Engineer: The surface our nanobody covers is a patch of strands and loops with an exposed tryptophan and several charged side chains. It belongs to UPF0235 protein DPC56_07235 from Methanobacteriales.

The target is: MGIREDSDGVLVDIEVSVGSSKFEIGDYNPWRERLEVKVKSPPSKGKANKELIKEFSNIFEKEVKIIHGIKSPYKTLRIKKINKSDFIKKLKLEKVIKRGSA

The starting binder is: EVQLVESGGGLVQPGGSLRLSCAASGRTSDIYIMAWYRQAPGKGRELVAGITPSGITKYADSVKGRFTISRDNAKNTLYLQMNSLRPEDTAVYYCAARLIYSRPPRGLEPIPFDYWGQGTLVTVSS

Predicted complex (target, then binder):
């Protein structure tokens, strides 16, 4: 699943579309297991990466790092010091994501 | 461990209908996405339909409007209602399950499924 937690926060797998008219966190795509994200930045010189870090940090009020996919539209972000439940609630993903339990 | 057992395959005339079932057993609470795949002789396996626990579905273009995937979470059973069958639907049909904790693909890779059934043969012939 594209949203996971560990001892350091939440890991989220995203698919980035560049050159949009506005920054937008879209829906979670269960078939690609990625959160769809639109950024305003063009696809050059790390501008999309800077926008992602800025916008996610502002939304969650936490430190955000790109841990995989620096040069790819398929990226993994770490958002520190939050849990999976709070992440899902903040982005209103409850209807798309059904948690499994053992 | 999850075990998947398909049933309901058989011989049917063009234009006919069949309903496939897939019974899941074992650690079924860990199942997230279930799907039907098919493999015709001499060809690769292809996705037919998929369904999430909340009922979000996906279909191959070749079966849209003719096939309906559904799941009964209480019975841990996956279904495929196949209507308006054509000779090109002839294949071995496989049930597949993806676990909720499976790692997502890092790029454009297809979603890997963790468990597969043995398959059920569907033959559409006059």
């Amino acid at each position: 699943m594209g949203i996971r937690e560990d001892s350091d926060g939440v890991l989220v797998d995203i698919e980035v579309s560049v050159g949009s008219s506005k920054f937008e966190i879209g829906d979670y795509n269960p078939w690609r297991e990625r959160l769809e994200v639109k950024v305003k930045s063009p696809p050059s010189k790390g501008k999309a990466n800077k926008e992602l870090i800025k916008e996610f940090s502002n939304i969650f009020e936490k430190e955000v790092k790109i841990i995989h996919g620096i040069k790819s539209p398929y990226k993994t972000l770490r958002i520190k010091k939050i849990n999976k439940s709070d992440f899902i609630k903040k982005l209103k993903l409850e209807k798309v994501i059904k948690r499994g339990s053992a | 461990e999850v075990q998947l057992v398909e049933s309901g395959g058989g011989l049917v005339q063009p234009g006919g209908s069949l309903r496939l079932s897939c019974a899941a057993s074992g650690r079924t609470s860990d199942i997230y996405i279930m799907a039907w795949y098919r493999q015709a002789p001499g060809k690769g396996r292809e996705l037919v339909a998929g369904i999430t626990p909340s009922g979000i579905t996906k279909y191959a273009d070749s079966v849209k409007g003719r096939f309906t995937i559904s799941r009964d979470n209480a019975k841990n059973t996956l279904y495929l209602q196949m209507n308006s069958l054509r000779p090109e639907d002839t294949a071995v049909y496989y049930c597949a399950a993806r676990l909720i904790y499976s790692r997502p693909p890092r790029g454009l890779e297809p979603i890997p499924f963790d468990y597969w059934g043995q398959g059920t043969l569907v033959t559409v012939s006059s």

How do they meet?

Analyst: All structures and binding effects here are inferred by computation, not observed. Numbering is sequential along each chain, with no antibody scheme, and residues are the binder's unless I say target. Ile33 in CDR1 and Thr52 and Lys58 in CDR2 gather around target Trp31. CDR3 forms a salt bridge from Arg98 to target Glu33 and reaches target Met1, Asp13, Arg34, His68 and Tyr74.

Engineer: If Ile56Val and Pro104Asn were the only differences from the start, would binding remain the same?

Analyst: No, it is predicted to fall sharply. Ile56 in CDR2 grazes target Trp31, and Pro104 in CDR3 rests against target Asp13. Losing proline's rigidity may unsettle CDR3, but the variant has no reliable pose to explain the result.

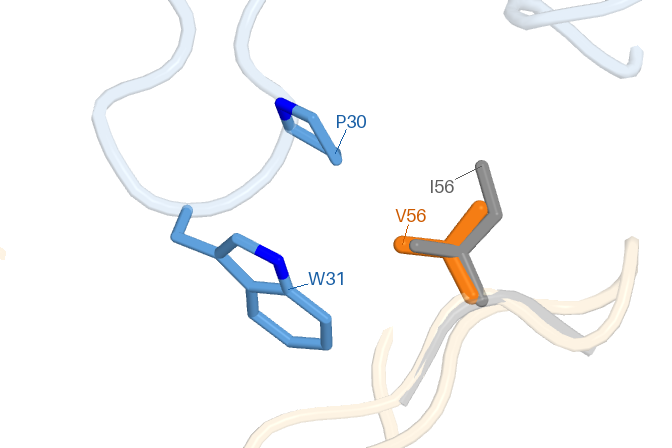
Ile56Val is overlaid on the earlier pose, with the old side chain gray, the new one orange, and target Pro30 and Trp31 blue. Only one of the repeated predictions is pictured each time, with dashes for its possible hydrogen bonds; only those that persist from model to model count as bonds in the text.

Engineer: Is binding diminished in the Ser29Phe and Leu108Gly variant?

Analyst: Yes, predicted binding is greatly diminished. Ser29 in CDR1 has no stable contact, while Leu108 in CDR3 leans on target Tyr74. Glycine has no side chain to offer that ring, though the new pose is too uncertain to interpret.

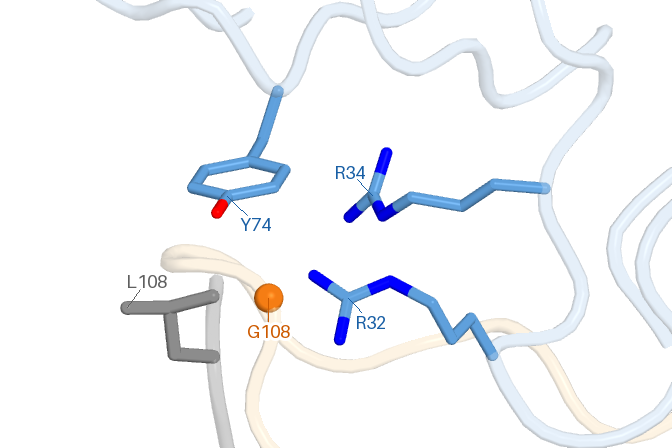
Leu108Gly is overlaid on the earlier pose beside target Arg32, Arg34 and Tyr74.

Engineer: With Arg106Tyr and Gly107Pro, does the binder become less sticky?

Analyst: No, it is predicted to become stickier, making this the current lead. Position 106 trades packing against target His68 for a backbone hydrogen bond to target Arg32. Pro107 sets its ring against target Tyr74, which glycine only brushed. Elsewhere, Tyr32 and Ser54 gain hydrogen bonds to the target backbone, so the benefit may be spread across the interface.

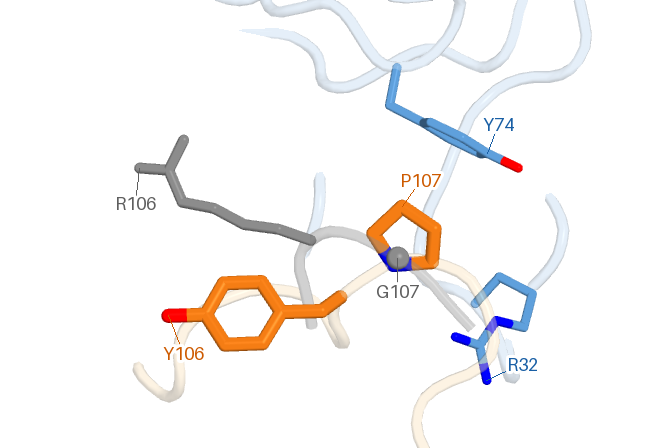
Arg106Tyr and Gly107Pro appear with target Arg32 and Tyr74, the old binder overlaid on the new pose.

Engineer: Rate Arg103Pro with Pro107Gly: helps, hurts, or neutral?

Analyst: It hurts predicted binding. Neither residue at 103 in CDR3 holds a contact, while Gly107 gives up the packing against target Tyr74. Tyr106 and Glu109 lose their backbone hydrogen bonds to target Arg32, suggesting a shifted loop.

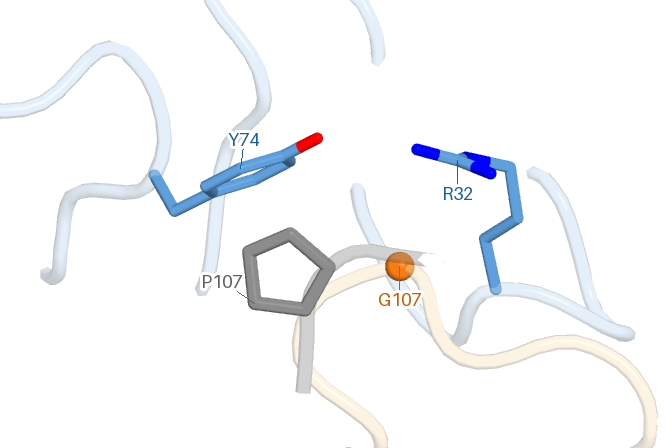
Pro107Gly is shown beside target Arg32 and Tyr74.

Engineer: How would binding shift with Gly50Asn and Leu108Ile?

Analyst: It is expected to weaken greatly. Gly50 in CDR2 lightly meets target Trp31, as Leu108 does target Arg32. Added bulk or altered branching might fit poorly, but no dependable pose emerges to settle it.

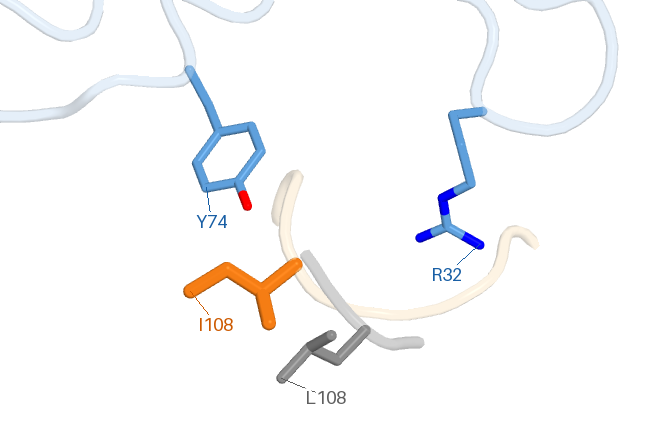
Leu108Ile is overlaid on the earlier pose near target Arg32 and Tyr74.

Engineer: Choose one label for Tyr32Ala with Leu108Gln: beneficial, detrimental, or neutral.

Analyst: Detrimental, by prediction. Tyr32 in CDR1 lies against target Met1 and Glu33 and hydrogen-bonds to the backbone of target Pro30. Alanine does none of this. Gln108 skims target Arg32 as leucine did, so the missing tyrosine seems the likelier cause.

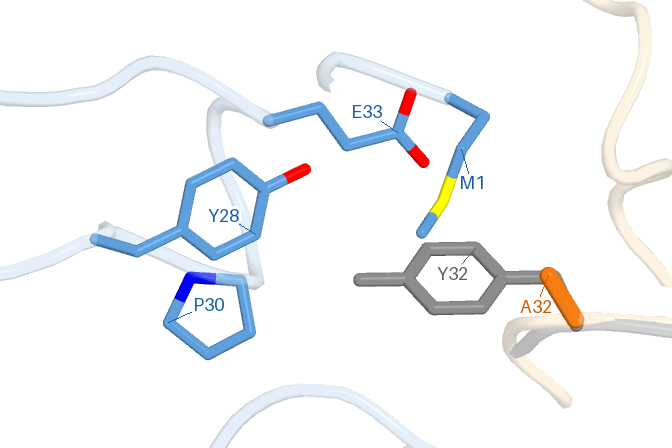
Tyr32Ala is shown with target Met1, Tyr28, Pro30 and Glu33.

Engineer: If Pro107Gly and Leu108Pro were the only differences from the current lead, would binding remain the same?

Analyst: No, predicted binding rises greatly, and both substitutions carry forward. Pro108 takes over the packing against target Tyr74, and both positions make backbone hydrogen bonds to target Arg32. Ile100 and Ser102 gain contacts with target Met1, although Tyr32 loses its hydrogen bond and Ile56 its packing. A flexible glycine followed by a rigid proline may shape the turn to suit this surface.

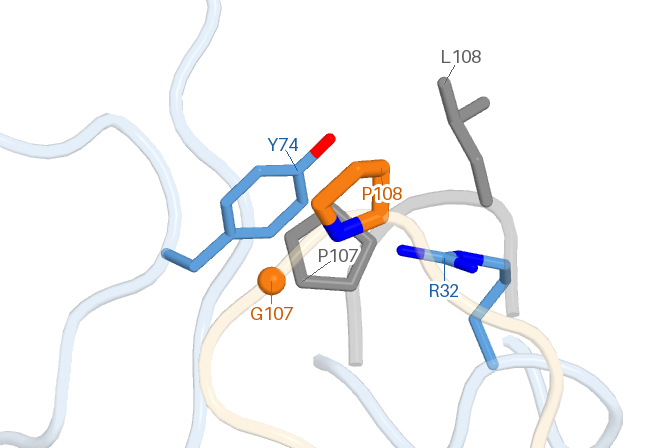
Pro107Gly and Leu108Pro appear beside target Arg32 and Tyr74.

Engineer: Is binding diminished with Ser54Ala and Arg98Lys?

Analyst: Yes, modelled binding is diminished. Position 54 in CDR2 stays loosely beside target Lys95 and Val96, and Lys98 preserves arginine's packing and salt bridge with target Glu33. The contacts leave this loss unexplained.

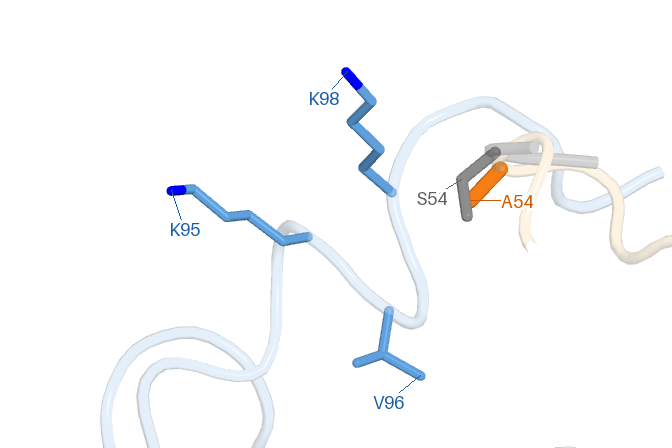
Ser54Ala is shown near target Lys95, Val96 and Lys98.

Engineer: Do Ile33Met and Lys58Thr make the binder less sticky?

Analyst: No, it is predicted to be about equally sticky, so the current lead stays. Both positions still press against target Trp31. Met33 also reaches target Glu33 and Ile56 regains target Trp31, without evident benefit.

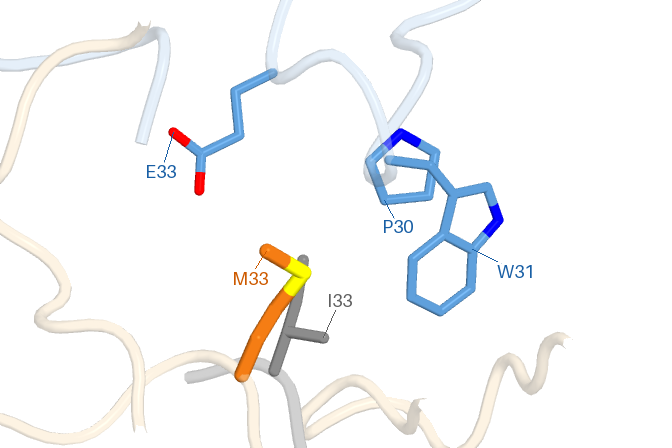
Ile33Met appears with target Pro30, Trp31 and Glu33.

Engineer: Rate Tyr106Ser with Pro108Gln: helps, hurts, or neutral?

Analyst: It hurts badly in the prediction. The small Ser106 loses tyrosine's packing against target His68. Gln108 still lies against target Tyr74 and even hydrogen-bonds to it, but drops the backbone bond to target Arg32. Loop shape may matter more than the new polar contact.

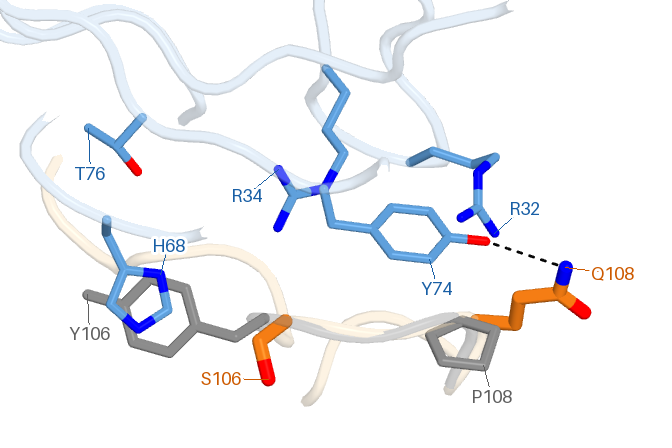
Tyr106Ser and Pro108Gln are shown with target Arg32, Arg34, His68, Tyr74 and Thr76.

Engineer: How would binding shift if the binder took on Pro53Asp and Ser54Val?

Analyst: It is expected to strengthen, and this becomes the current lead. Both CDR2 positions go from glancing contact to packing, Asp53 against target Lys98 and Val54 against target Val96 and Lys98. Valine adds nonpolar surface, and aspartate may suit the lysine's charge, though no salt bridge appears.

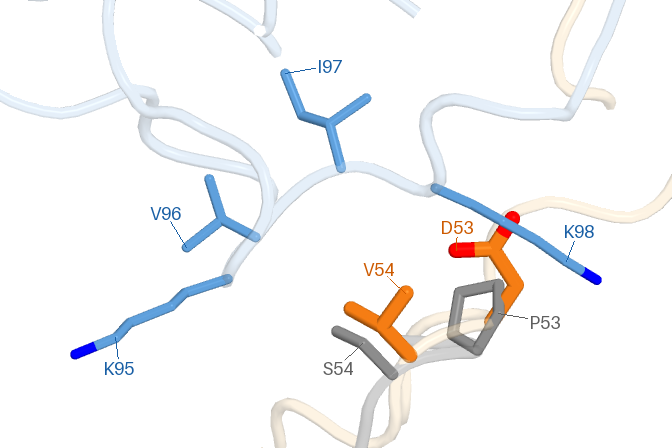
Ser54Val and Pro53Asp appear beside target Lys95, Val96, Ile97 and Lys98.

Engineer: Is Thr57Arg with Gly107Phe beneficial, detrimental, or neutral?

Analyst: Strongly detrimental, as modelled. Position 57 in CDR2 only grazes target Trp31 either way. Phe107 loses glycine's light contact with target Arg32 and Tyr74, and Pro108 and Glu109 lose their backbone bonds to that arginine. The turn may not accommodate a bulky residue.

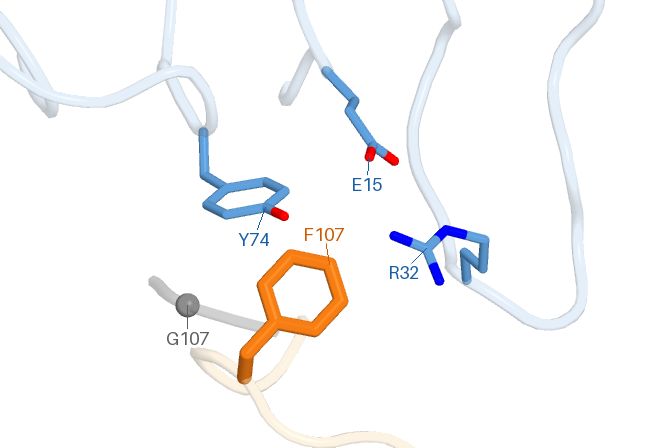
Gly107Phe is shown with target Glu15, Arg32 and Tyr74.

Engineer: If only Val54Ala and Pro108Leu differed from the current lead, would binding remain the same?

Analyst: No, computed binding drops steeply. Ala54 merely brushes target Val96 and Lys98, and Leu108 gives up proline's bond to target Arg32 and packing against target Tyr74. Ser102, Pro104 and Tyr106 also lose contacts, suggesting a wider CDR3 rearrangement that a new bond from Tyr106 to target Ser72 fails to offset.

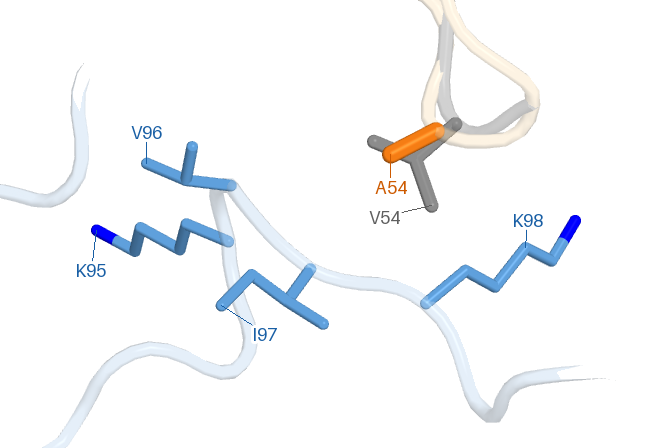
Val54Ala appears near target Lys95, Val96, Ile97 and Lys98.

Engineer: Is binding diminished in the Gly50Ala and Ile111Thr variant?

Analyst: Yes, severely, according to the prediction. Ile111 in CDR3 nestles against target Arg32 and Glu33, whereas the smaller, polar threonine holds neither. Ala50 loses glycine's faint contact with target Trp31. Val54, Ile100 and Pro104 also shed contacts, and either substitution could be responsible.

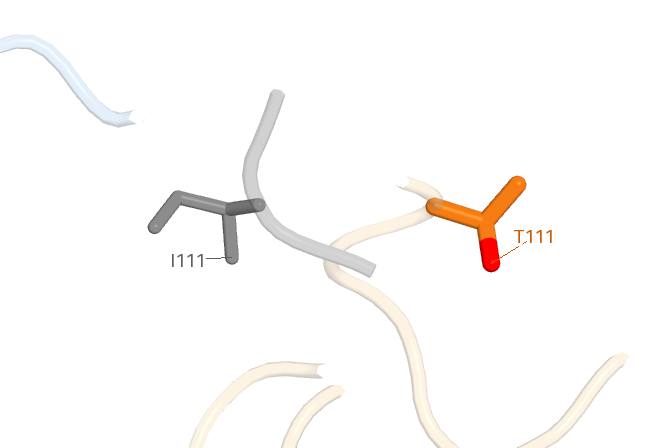
Ile111Thr is shown with the old binder overlaid on the new pose and no target residue near enough to draw.

Engineer: With Val54Ala and Tyr106Arg, does the binder become less sticky?

Analyst: No, predicted stickiness is about equal, and the current lead stays. Ala54 keeps packing against target Lys98 but not target Val96, Arg106 meets target His68 as tyrosine did, and Ile111 gains target Trp31. Since Val54Ala is tolerated in this round, Pro108Leu probably drove the loss when those two were paired.

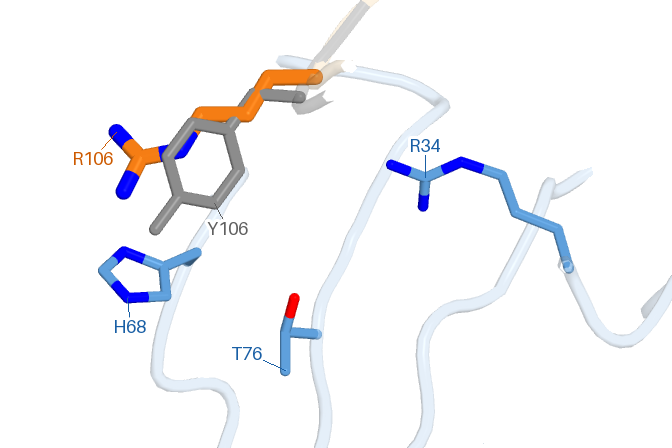
Tyr106Arg appears with target Arg34, His68 and Thr76.

Engineer: Rate Pro104Ala with Ile111Val: helps, hurts, or neutral?

Analyst: It hurts modelled binding. Pro104 fits against target Gly2, Asp13 and Glu33, where alanine makes only slight contact. Val111 retains the packing against target Arg32 and Glu33, but Glu109 loses its backbone bond to that arginine. The missing proline ring is the more plausible cause.

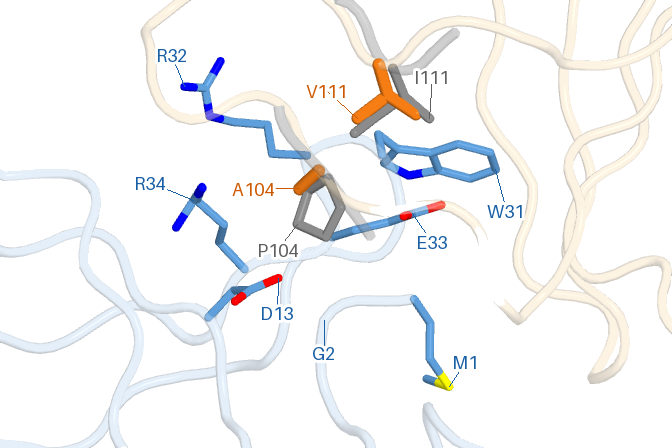
Pro104Ala and Ile111Val are shown among target residues including Gly2, Asp13, Arg32 and Glu33.

Engineer: How would binding shift with Ile33Lys and Ile56Tyr?

Analyst: It is predicted to weaken. Lys33 keeps target Trp31, adding a salt bridge to target Glu33 and a hydrogen bond to the backbone of target Pro30. Tyr56, replacing a loosely engaged isoleucine, bonds to the backbone of target Lys95 and rests on target Val96. However, Pro108 and Glu109 lose their backbone bonds to target Arg32, which may outweigh those gains.

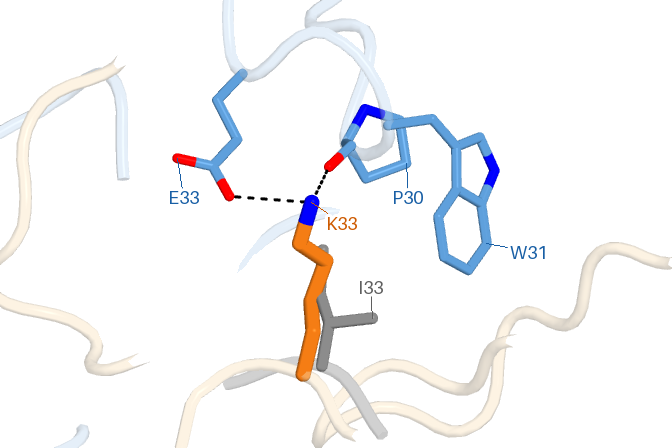
Ile33Lys appears beside target Pro30, Trp31 and Glu33.

Engineer: Choose one label for Thr52Ile with Asp53Gln: beneficial, detrimental, or neutral.

Analyst: Detrimental, with a large predicted loss. Position 52 still meets target Pro30 and Trp31, and 53 still meets target Lys98, though without a complementary charge. CDR3 gains some contacts but loses those from Pro104 to target Asp13, Tyr106 to target His68 and Pro108 to target Arg32. Changing CDR2 may reseat the whole binder.

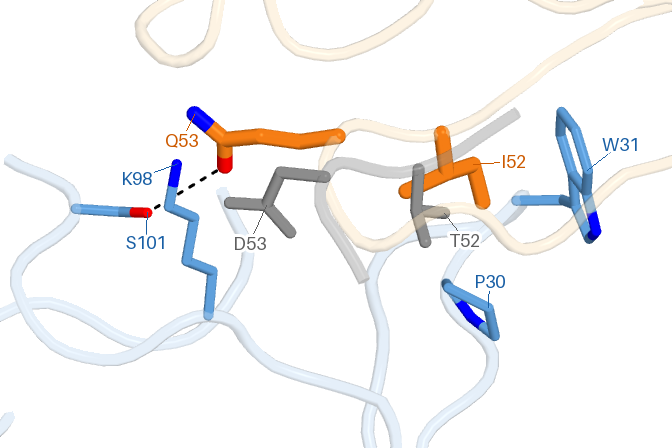
Thr52Ile and Asp53Gln are shown with target Pro30, Trp31, Lys98 and Ser101.

Engineer: Which design ranks highest overall?

Analyst: The one carrying Pro53Asp, Ser54Val, Arg106Tyr and Leu108Pro. Its predicted binding is far better than the start's, and its interface is modelled with confidence.

Its sequence is: EVQLVESGGGLVQPGGSLRLSCAASGRTSDIYIMAWYRQAPGKGRELVAGITDVGITKYADSVKGRFTISRDNAKNTLYLQMNSLRPEDTAVYYCAARLIYSRPPYGPEPIPFDYWGQGTLVTVSS

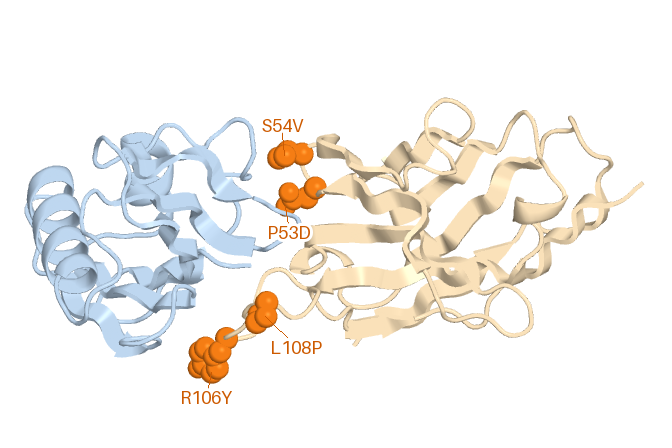
The whole complex shows the target in pale blue and the binder in pale orange, with side chains that differ from the start as orange spheres.

Engineer: What does this target want from a binder?

Analyst: The predictions favor a CDR3 turn of Gly107 and Pro108, with proline against target Tyr74 and backbone bonds from Pro108 and Glu109 to target Arg32. Around it they favor proline at 104, a nonpolar residue such as isoleucine at 111, and a large side chain, tyrosine or arginine, at 106 against target His68. The leading design also pairs Arg98 with target Glu33, and the backbones of Ile100 and Ser102 with target Met1.

In the other loops, they favor aromatic Tyr32, isoleucine or methionine at 33 and threonine at 52 beside target Trp31, glycine at 50, and acidic Asp53 with a small nonpolar residue at 54 near target Lys98. Because the substitutions come in pairs, these individual preferences remain inferences. The predictions argue against bulk at 107, replacing the prolines at 104 and 108, and adding polar contacts at the expense of the backbone bonds to target Arg32.